The target was a ParE-like toxin domain-containing protein from the Patescibacteria group, annotated as part of a type II bacterial toxin-antitoxin system. The binder was a nanobody of 122 residues. Both chains are numbered sequentially from their first residue, so the nanobody positions do not follow an antibody numbering scheme.

Target sequence: MSEPENASYQIVTIPVSRQALKKLPLRIRKHLISAMEILKTDPYQTEELQPPWSGFRSLHSKYQNTQYRIVYEVDKTNSRVIIRYAATRENFYRDLRHLHLKPLVKNETSG

Starting nanobody sequence: QVQLVESGGGLVQPGGSLRLSCAASGFSIDDSIMGWYRQAPGKQRELVARFVSDDLLRYADSVKGRFTISGDNAKNTVYLQMNSLKPEDTAVYYCNARLFGEDSVFPGDHYWGQGTQVTVSS

The predicted pose of the binder on its target:
């Protein structure tokens, strides 16, 4: 939990995303956790995922020669960024299909 | 036992340079997020520089281009090279570490050194 300056959002995990991040080697996890800090002030700067994952966003981060993706939702009402999953680019959509993601956040656009 | 010992502070004229050192023991800096913070009298402690890896460094806007954070894994030491010092850089500088716990995704609580005084004055 870093000390936020001008932060509007708290970053949280759920069991699935916690385990996904814990499986990463420490150097990669350090990098991704630090990269997520931009979401504390502007979680909307990324693109929304395409259907069927409307309402989810992904943060892209490269560590050395490997691209990683972090799926999250923005809970504006509670000022939280909910990390839903993390994986390499190659495994990302396959893993998302197996997770059967369902939004945890109810918002006006996803209904 | 986690220990952080800062050194290298002192009195310097405006425009001068100082190099702060933070010797760490009880953990490896390579397995941690290291940083430097500072606190001037009557002000809140603020981040100066953060060292996650050679690929991910972060600096406060007020020190960009003047200060450089670096690490030496062999000596388990983090440095802050401070150039072009200004009177507003006067503060106590604290070394900071956050360690990753065995069962935690996020880094744990902050560990702090005792601080080293930097005074920039003519």
């Amino acid at each position: 939990m870093s000390e936020p300056e001008n932060a509007s959002y708290q970053i949280v995990t759920i069991p699935v995303s916690r385990q996904a991040l814990k499986k990463l080697p420490l150097r990669i996890r350090k990098h991704l956790i630090s990269a997520m800090e931009i979401l504390k002030t502007d979680p909307y700067q990324t693109e929304e995922l395409q259907p069927p994952w409307s309402g989810f966003r992904s943060l892209h981060s490269k560590y050395q020669n490997t691209q990683y993706r972090i799926v999250y939702e923005v809970d504006k009402t509670n000022s939280r960024v909910i990390i839903r999953y993390a994986a390499t680019r190659e495994n990302f959509y396959r893993d998302l299909r197996h997770l059967h993601l369902k939004p945890l956040v109810k918002n006006e656009t996803s209904g | 036992q986690v220990q952080l010992v800062e050194s290298g502070g002192g009195l310097v004229q405006p425009g001068g340079s100082l190099r702060l050192s933070c010797a760490a023991s009880g953990f490896s800096i390579d397995d941690s997020i290291m940083g430097w913070y500072r606190q001037a009298p009557g002000k809140q402690r603020e981040l100066v520089a953060r060292f996650v890896s050679d690929d991910l460094l972060r600096y406060a806007d007020s020190v960009k281009g003047r200060f450089t954070i670096s690490g030496d894994n062999a000596k388990n030491t983090v440095y802050l090279q401070m150039n072009s010092l200004k009177p507003e850089d006067t503060a106590v500088y604290y070394c900071n570490a956050r360690l990753f716990g065995e069962d935690s995704v996020f880094p744990g609580d902050h560990y702090w050194g005792q601080g080293t005084q930097v005074t920039v004055s003519s």

All structures and all effects on binding reported here were computed; none was measured in an experiment.

In its modelled pose, the starting design laid all three of its CDR loops on a helical face of the target that is rich in basic residues. In CDR1, D30 and S32 each made a backbone hydrogen bond to target K30, D31 packed against target L26, and I33 packed against the K30 side chain. In CDR2, V52 combined a backbone hydrogen bond to K30 with packing on K30 and S34, while L56 rested on H31 and S34. CDR3 supplied most of the nonpolar contact. F100 covered L26 and K30, V105 sat among R18, L21, K22 and I33, and F106 reached I11, T13 and I33. The backbones of D103 and S104 added hydrogen bonds to target R18 and R29. This design was the first incumbent, the reference for each candidate until another replaced it.

## Candidate 1: V105→Y

This mutation is predicted to weaken binding, and the incumbent was kept. V105, in CDR3, was a small nonpolar side chain packed against R18, L21, K22 and I33 of the target. With tyrosine there, the modelling gave no placement reliable enough to read contacts from. A plausible inference is that the larger, more polar ring fitted poorly in a space that valine had filled.

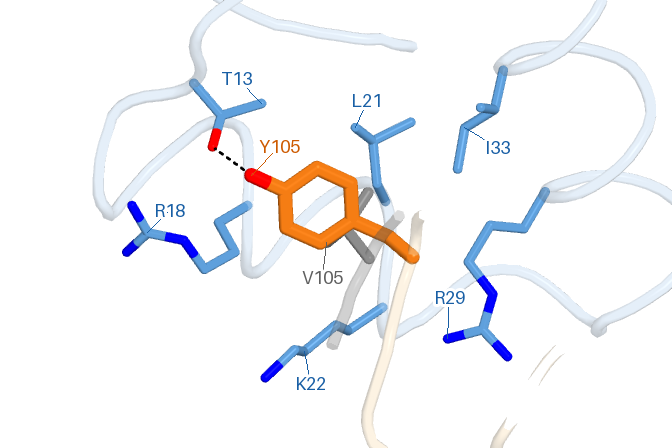
Close-up of V105→Y, with the old side chain in gray, the new one in orange and target residues T13, R18, L21, K22, R29 and I33 in blue. In every panel, a dashed line is a polar contact in that particular model; the text counts only contacts that most of the models share.

## Candidate 2: D103→Q

Computed binding was essentially unchanged, so the incumbent stayed. D103, in CDR3, had met target R18 through a backbone hydrogen bond. Q103 no longer made that bond and had only a marginal contact with target K22. The mutation also removed a negative charge close to two basic target residues, yet the prediction did not move. This suggests that neither the bond to R18 nor the charge at this position counted for much.

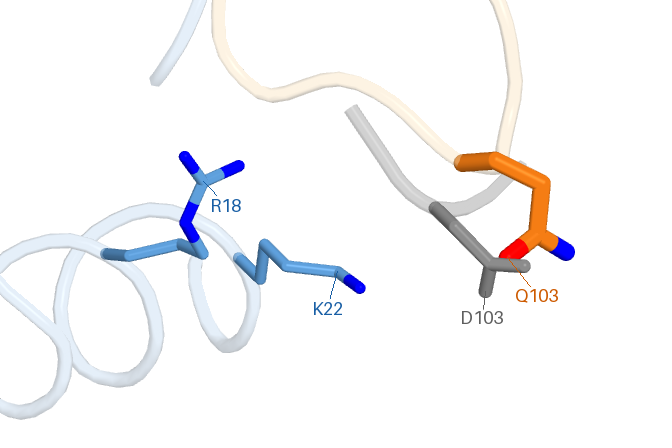
Close-up of D103→Q, with target residues R18 and K22.

## Candidate 3: R98→Y

Binding is predicted to weaken with this mutation, and the incumbent was retained. R98 lies at the start of CDR3 and had no lasting contact with the target, so there was no obvious interaction to lose. The model of Y98 was too uncertain to show what the tyrosine did. The contacts therefore do not explain the result. Exchanging a charged side chain for an aromatic one may have disturbed the loop itself, but that remains a guess.

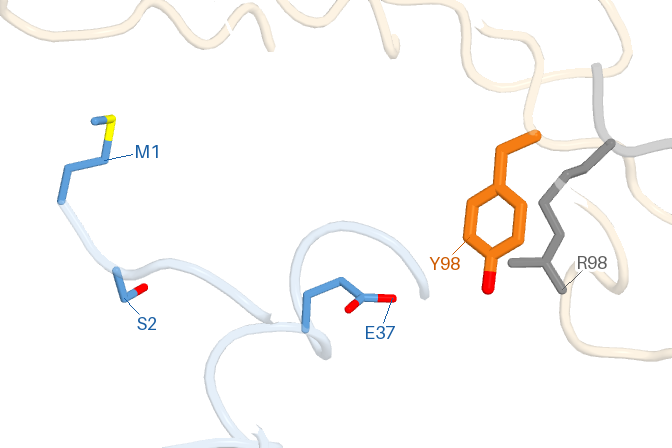
Close-up of R98→Y, with target residues M1, S2 and E37.

## Candidate 4: S32→Y

Here the predicted loss of binding was large, and the incumbent was unchanged. S32, in CDR1, was a small residue whose backbone hydrogen-bonded to target K30. No trustworthy pose emerged for Y32, so the fate of that bond is unknown. The likeliest reading is one of size: a bulky ring may not be tolerated where the loop backbone comes this close to the target.

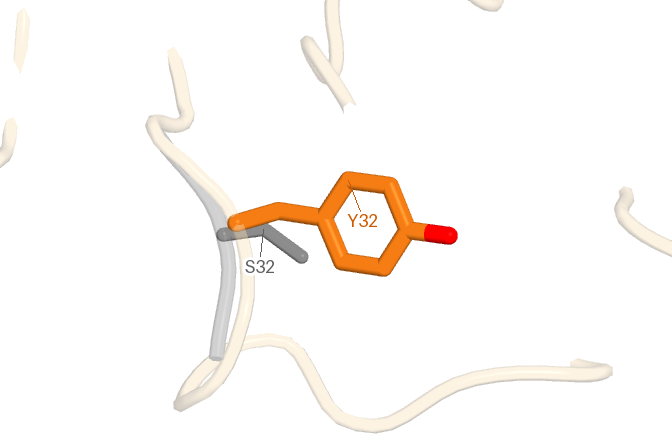
The S32→Y variant laid onto the earlier design's pose, with no target residue close enough to be drawn.

## Candidate 5: S32→N

At the same position, asparagine left computed binding about where it was, and the incumbent was not replaced. The backbone hydrogen bond from residue 32 to target K30 was present before and after. Because that bond belongs to the backbone, it could survive a change of side chain. Asparagine is also much smaller than tyrosine, which fits the idea that size matters here.

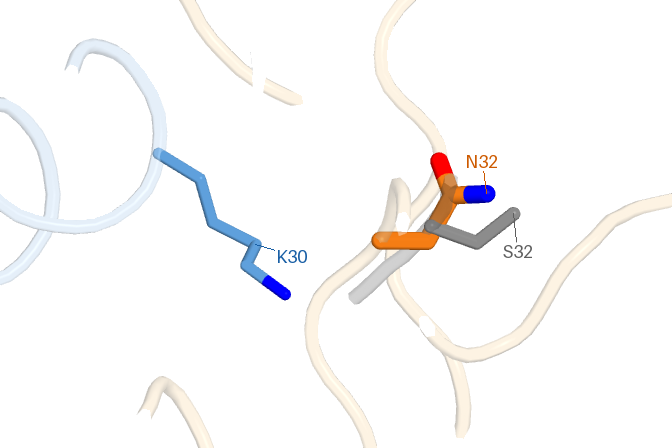
Close-up of S32→N, with target residue K30.

## Candidate 6: S32→A/I33→V

This pair of CDR1 mutations is predicted to strengthen binding, and the candidate became the new incumbent. A32 kept the backbone hydrogen bond to target K30, and V33 still packed on the K30 side chain, as I33 had. Elsewhere, G101 in CDR3 gained a backbone hydrogen bond to target R29, while D103 lost its bond to R18. Both mutations trimmed a side chain without giving up its contact, so a slightly better fit of the loops is a reasonable inference. The two were not tested separately, and the gain cannot be assigned to either one.

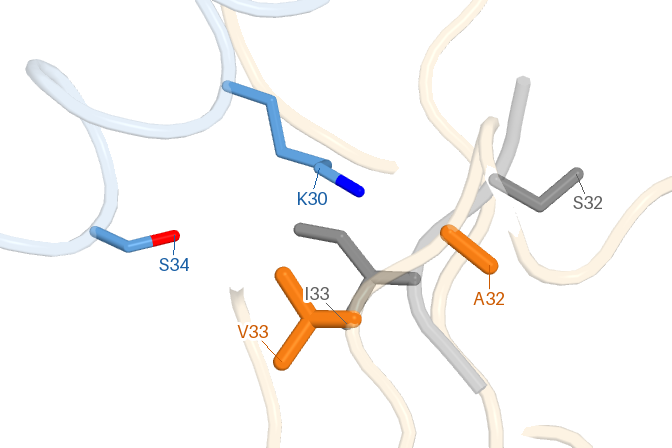
Close-up of I33→V and S32→A, with target residues K30 and S34.

## Candidate 7: A32→P

Replacing the new alanine with proline is predicted to weaken binding, and the incumbent was kept. The backbone hydrogen bond to target K30 was still present at P32, so its loss cannot be the cause. The differences lay in neighbouring residues: D30 no longer packed on target R27, and G101 lost its backbone bond to R29. In exchange, R50 formed a salt bridge with target E37 and S53 a hydrogen bond to H31, but these did not make up the difference in the prediction. Proline is unusually rigid, and it may have shifted the loop around it.

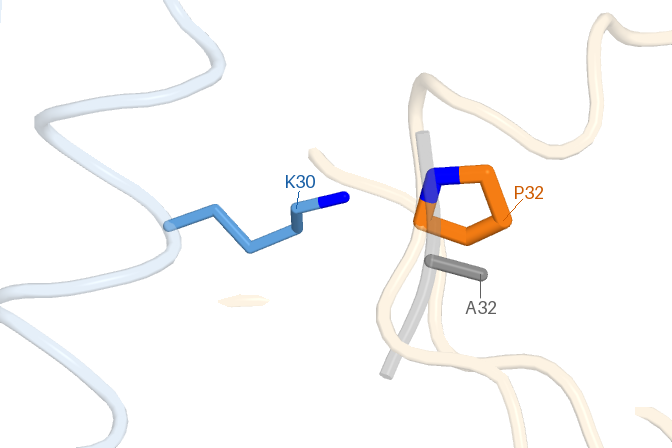
Close-up of A32→P, with target residue K30.

## Candidate 8: S53→D

This single mutation is predicted to strengthen binding by a large margin, and it was carried forward in the new incumbent. S53, in CDR2, had made only slight contact with target H31 and Y63. D53 formed a hydrogen bond to H31 and packed against both residues. An acidic side chain plausibly suits this spot, since histidine can carry a positive charge and the surrounding surface is largely basic. As the only change made, the mutation itself accounts for the predicted gain.

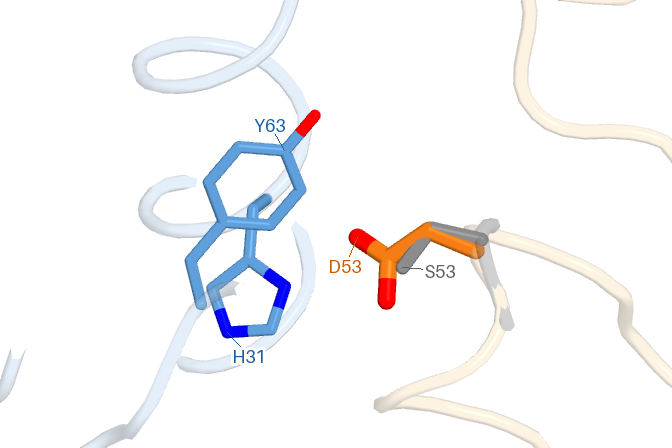
Close-up of S53→D, with target residues H31 and Y63.

## Candidate 9: D30→E

Computed binding stayed level, and the incumbent remained in place. In the incumbent's pose, D30 in CDR1 packed on target R27, formed a salt bridge with it and made a backbone hydrogen bond to K30. E30 reproduced all three contacts. Glutamate carries the same charge on a side chain one carbon longer, so a similar result is unsurprising.

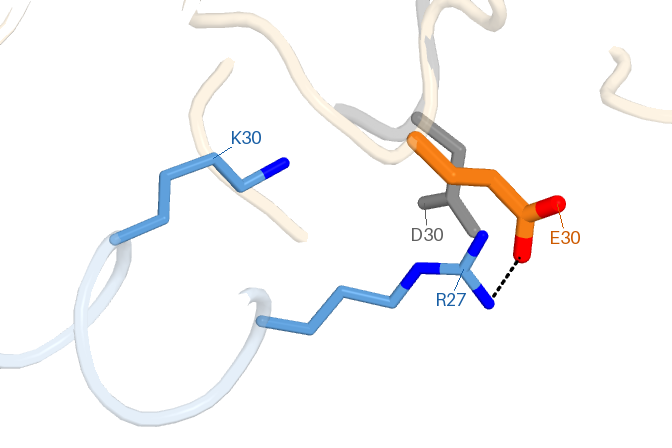
Close-up of D30→E, with target residues R27 and K30.

## Candidate 10: G101→H

Binding is predicted to strengthen with this mutation, which gave a new incumbent. G101, in CDR3, had only a faint contact with target R29 in the preceding model. H101 made a backbone hydrogen bond to R29, and the neighbouring E102 gained packing on target L26. No contact was recorded for the histidine side chain itself. The benefit may therefore be indirect, with a less flexible residue than glycine helping to hold the loop in place.

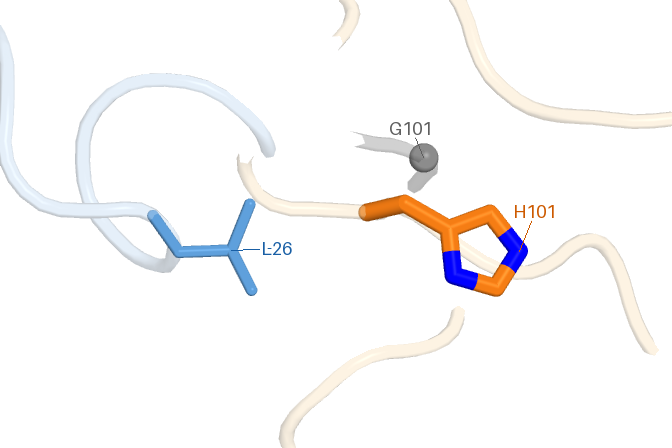
Close-up of G101→H, with target residue L26.

## Candidate 11: D31→F/L56→F

Together these mutations are predicted to weaken binding, and the incumbent was retained. D31, in CDR1, had packed on target L26 and formed a salt bridge with R27. F31 packed on both residues but could not keep the salt bridge. In CDR2, F56 rested on H31, S34 and A35 just as L56 had. The lost charge pairing is the visible difference and a likely contributor, though the pair was tested only together, so a cost from F56 cannot be excluded.

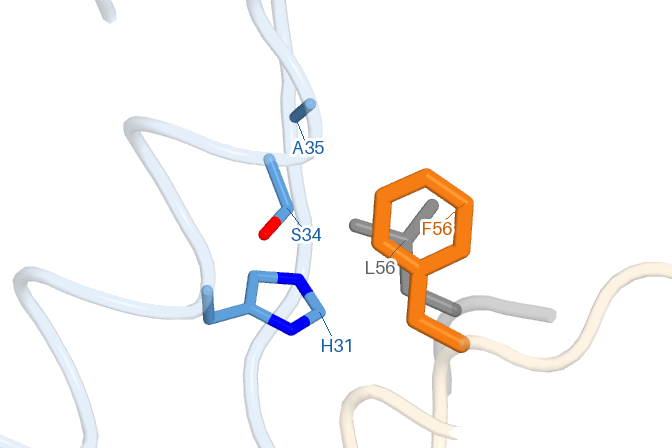
Close-up of L56→F, with target residues H31, S34 and A35.

## Candidate 12: L56→F/V105→W

This combination is predicted to weaken binding severely, and the incumbent stood. L56 had packed on target H31, S34 and A35, and V105 on R18, L21, K22 and I33. Neither replacement could be placed with confidence, so no new contacts can be described. Tryptophan is far larger than valine, and tyrosine had already been unfavorable at position 105, which makes crowding there a sensible suspicion. The share of the loss due to F56 is unresolved.

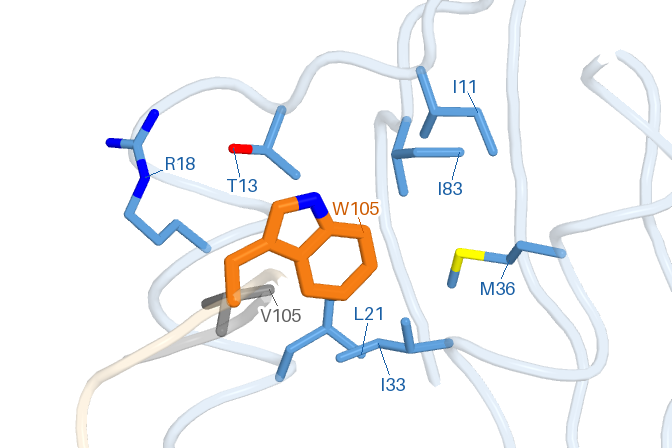
Close-up of V105→W, with target residues I11, T13, R18, L21, I33, M36 and I83.

## Candidate 13: F100→R

The predicted loss was again large, and the incumbent was kept. F100, in CDR3, had packed on target L26, K30 and I33, a mostly nonpolar patch with a lysine at its edge. Arginine yielded no dependable pose. It would replace an aromatic ring with a positive charge close to K30, and both the lost nonpolar contact and the like charges would be expected to count against it.

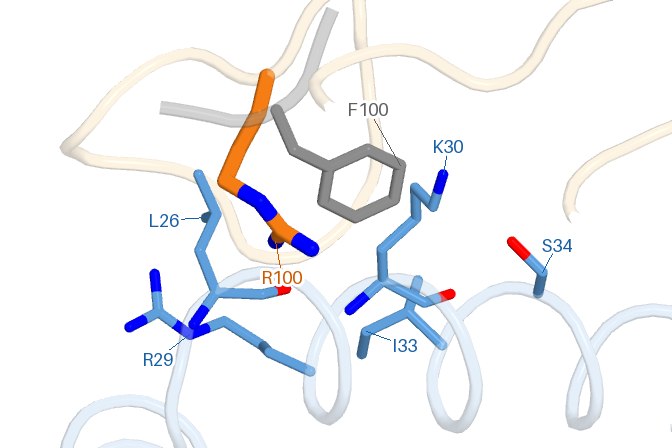
The F100→R variant laid onto the earlier design's pose, with target residues L26, R29, K30, I33 and S34.

## Candidate 14: E102→R

Computed binding was about the same, so the incumbent did not change. E102, in CDR3, had packed on target L26 and met R29 through both a salt bridge and a backbone hydrogen bond. R102 retained only the backbone bond. Putting a positive charge near R29 would normally be expected to hurt, and the contacts do not explain why the prediction held steady. The E102 side chain appears to have contributed less than its contacts suggested.

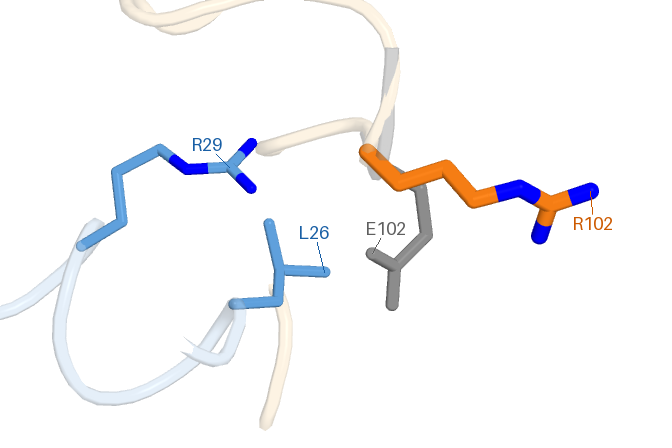
Close-up of E102→R, with target residues L26 and R29.

## Candidate 15: D30→E/E102→R

The two mutations combined also left computed binding roughly level, and the incumbent was kept. E30 maintained the packing and salt bridge with target R27 and the backbone bond to K30. R102 again held only its backbone hydrogen bond to R29, without the packing on L26 or the salt bridge. The result matches what each mutation had shown alone.

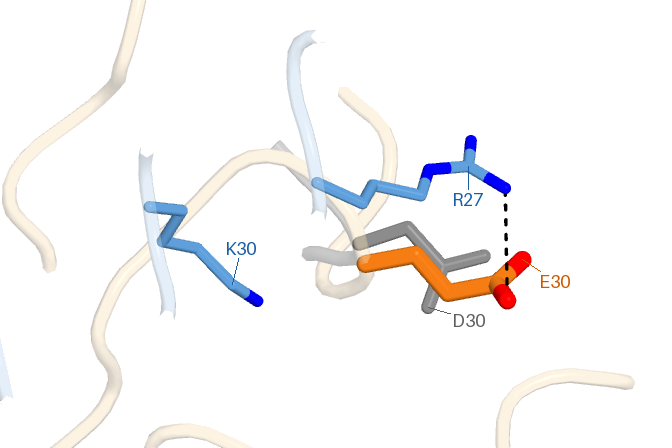
Close-up of D30→E, with target residues R27 and K30.

## Candidate 16: D30→E/G108→R

No meaningful change in binding was predicted, and the incumbent stayed. E30 once more preserved every contact that D30 had made with target R27 and K30. G108, towards the end of CDR3, had no lasting contact with the target, and neither did R108. With nothing gained or lost at the interface, a flat prediction is what the contacts would suggest.

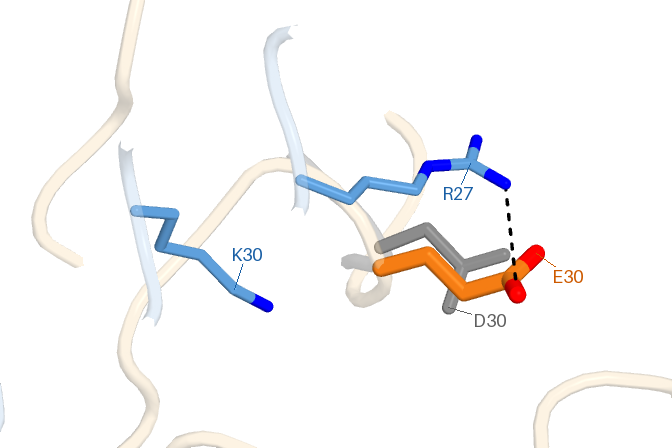
Close-up of D30→E, with target residues R27 and K30.

## Candidate 17: D30→E

Tested alone again, now with H101 present, this mutation left computed binding effectively unchanged and the incumbent in place. The salt bridge and packing with target R27 and the backbone hydrogen bond to K30 were the same for both residues. The acidic charge appears to matter more than the length of the side chain that carries it.

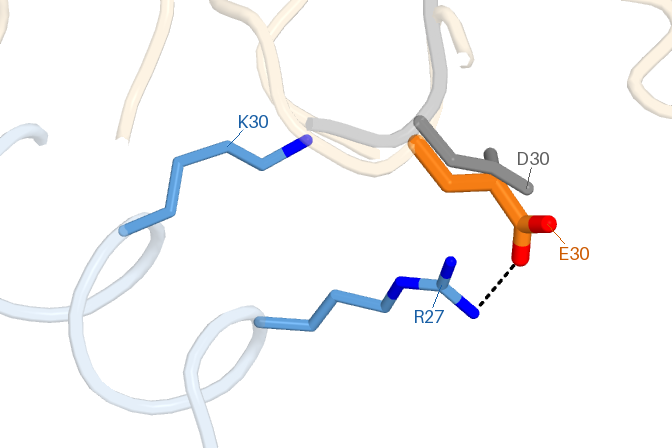
Close-up of D30→E, with target residues R27 and K30.

## Final design

The overall best was the incumbent established by G101→H. It differed from the starting design by S32→A, I33→V, S53→D and G101→H, and its binding is predicted to be far stronger.

Final nanobody sequence: QVQLVESGGGLVQPGGSLRLSCAASGFSIDDAVMGWYRQAPGKQRELVARFVDDDLLRYADSVKGRFTISGDNAKNTVYLQMNSLKPEDTAVYYCNARLFHEDSVFPGDHYWGQGTQVTVSS

Its modelled interface was confident and wider than the one first described. D30 and D31 both formed salt bridges with target R27, and D53 held H31 and Y63. At the target's N-terminal end, R50 paired with E3 and R58 with E5, while R45 and W112 of the framework packed on M1. D55 packed on Y63 and hydrogen-bonded to the backbone of Q64.

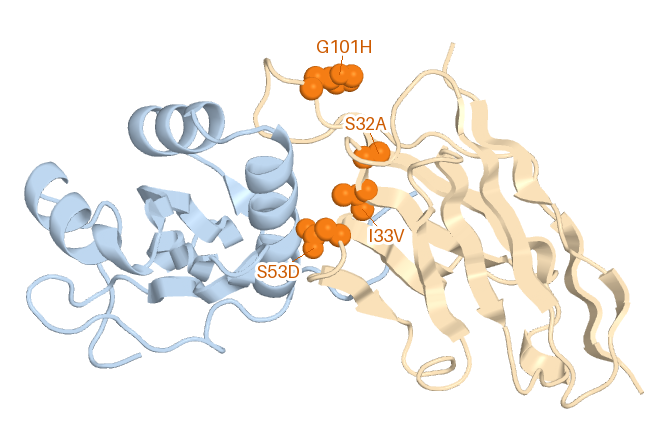
The whole final complex, with the target in pale blue, the binder in pale orange and the side chains that differ from the start as orange spheres.

## What this target wants from a binder

The predictions favor a binder that matches the target's basic helical face with acidic side chains at its edges and nonpolar ones at its center. Position 53 gave the clearest single gain, with aspartate reaching H31 and Y63. Position 30 should carry an acid to pair with R27, and aspartate and glutamate served equally well. Aspartate at position 31 also paired with R27, and giving it up for phenylalanine was unfavorable in the one combination tried.

At the center, position 100 favors an aromatic, nonpolar side chain over L26, K30 and I33, and arginine should be avoided there. Position 105 favors a small nonpolar residue such as valine; tyrosine was unfavorable, and tryptophan was part of a severely weakened pair. Leucine remains the safer choice at position 56, although phenylalanine was never tested there alone.

Position 32 needs a small residue that leaves the backbone free to meet K30. Serine and asparagine were equivalent, and alanine was part of a favorable pair with valine at 33, whereas tyrosine and proline were unfavorable. Histidine was preferred to glycine at position 101, for reasons the contacts only partly show.

Some positions tolerated change. Glutamine at 103 and arginine at 102 had little predicted effect, despite the contacts they gave up, and arginine at 108 was neutral alongside glutamate at 30. Position 98 is a caution in the other direction: its arginine had no lasting contact with the target, yet replacing it with tyrosine was predicted to cost binding. A contact seen in a model is thus a useful guide to what matters, but not proof of it.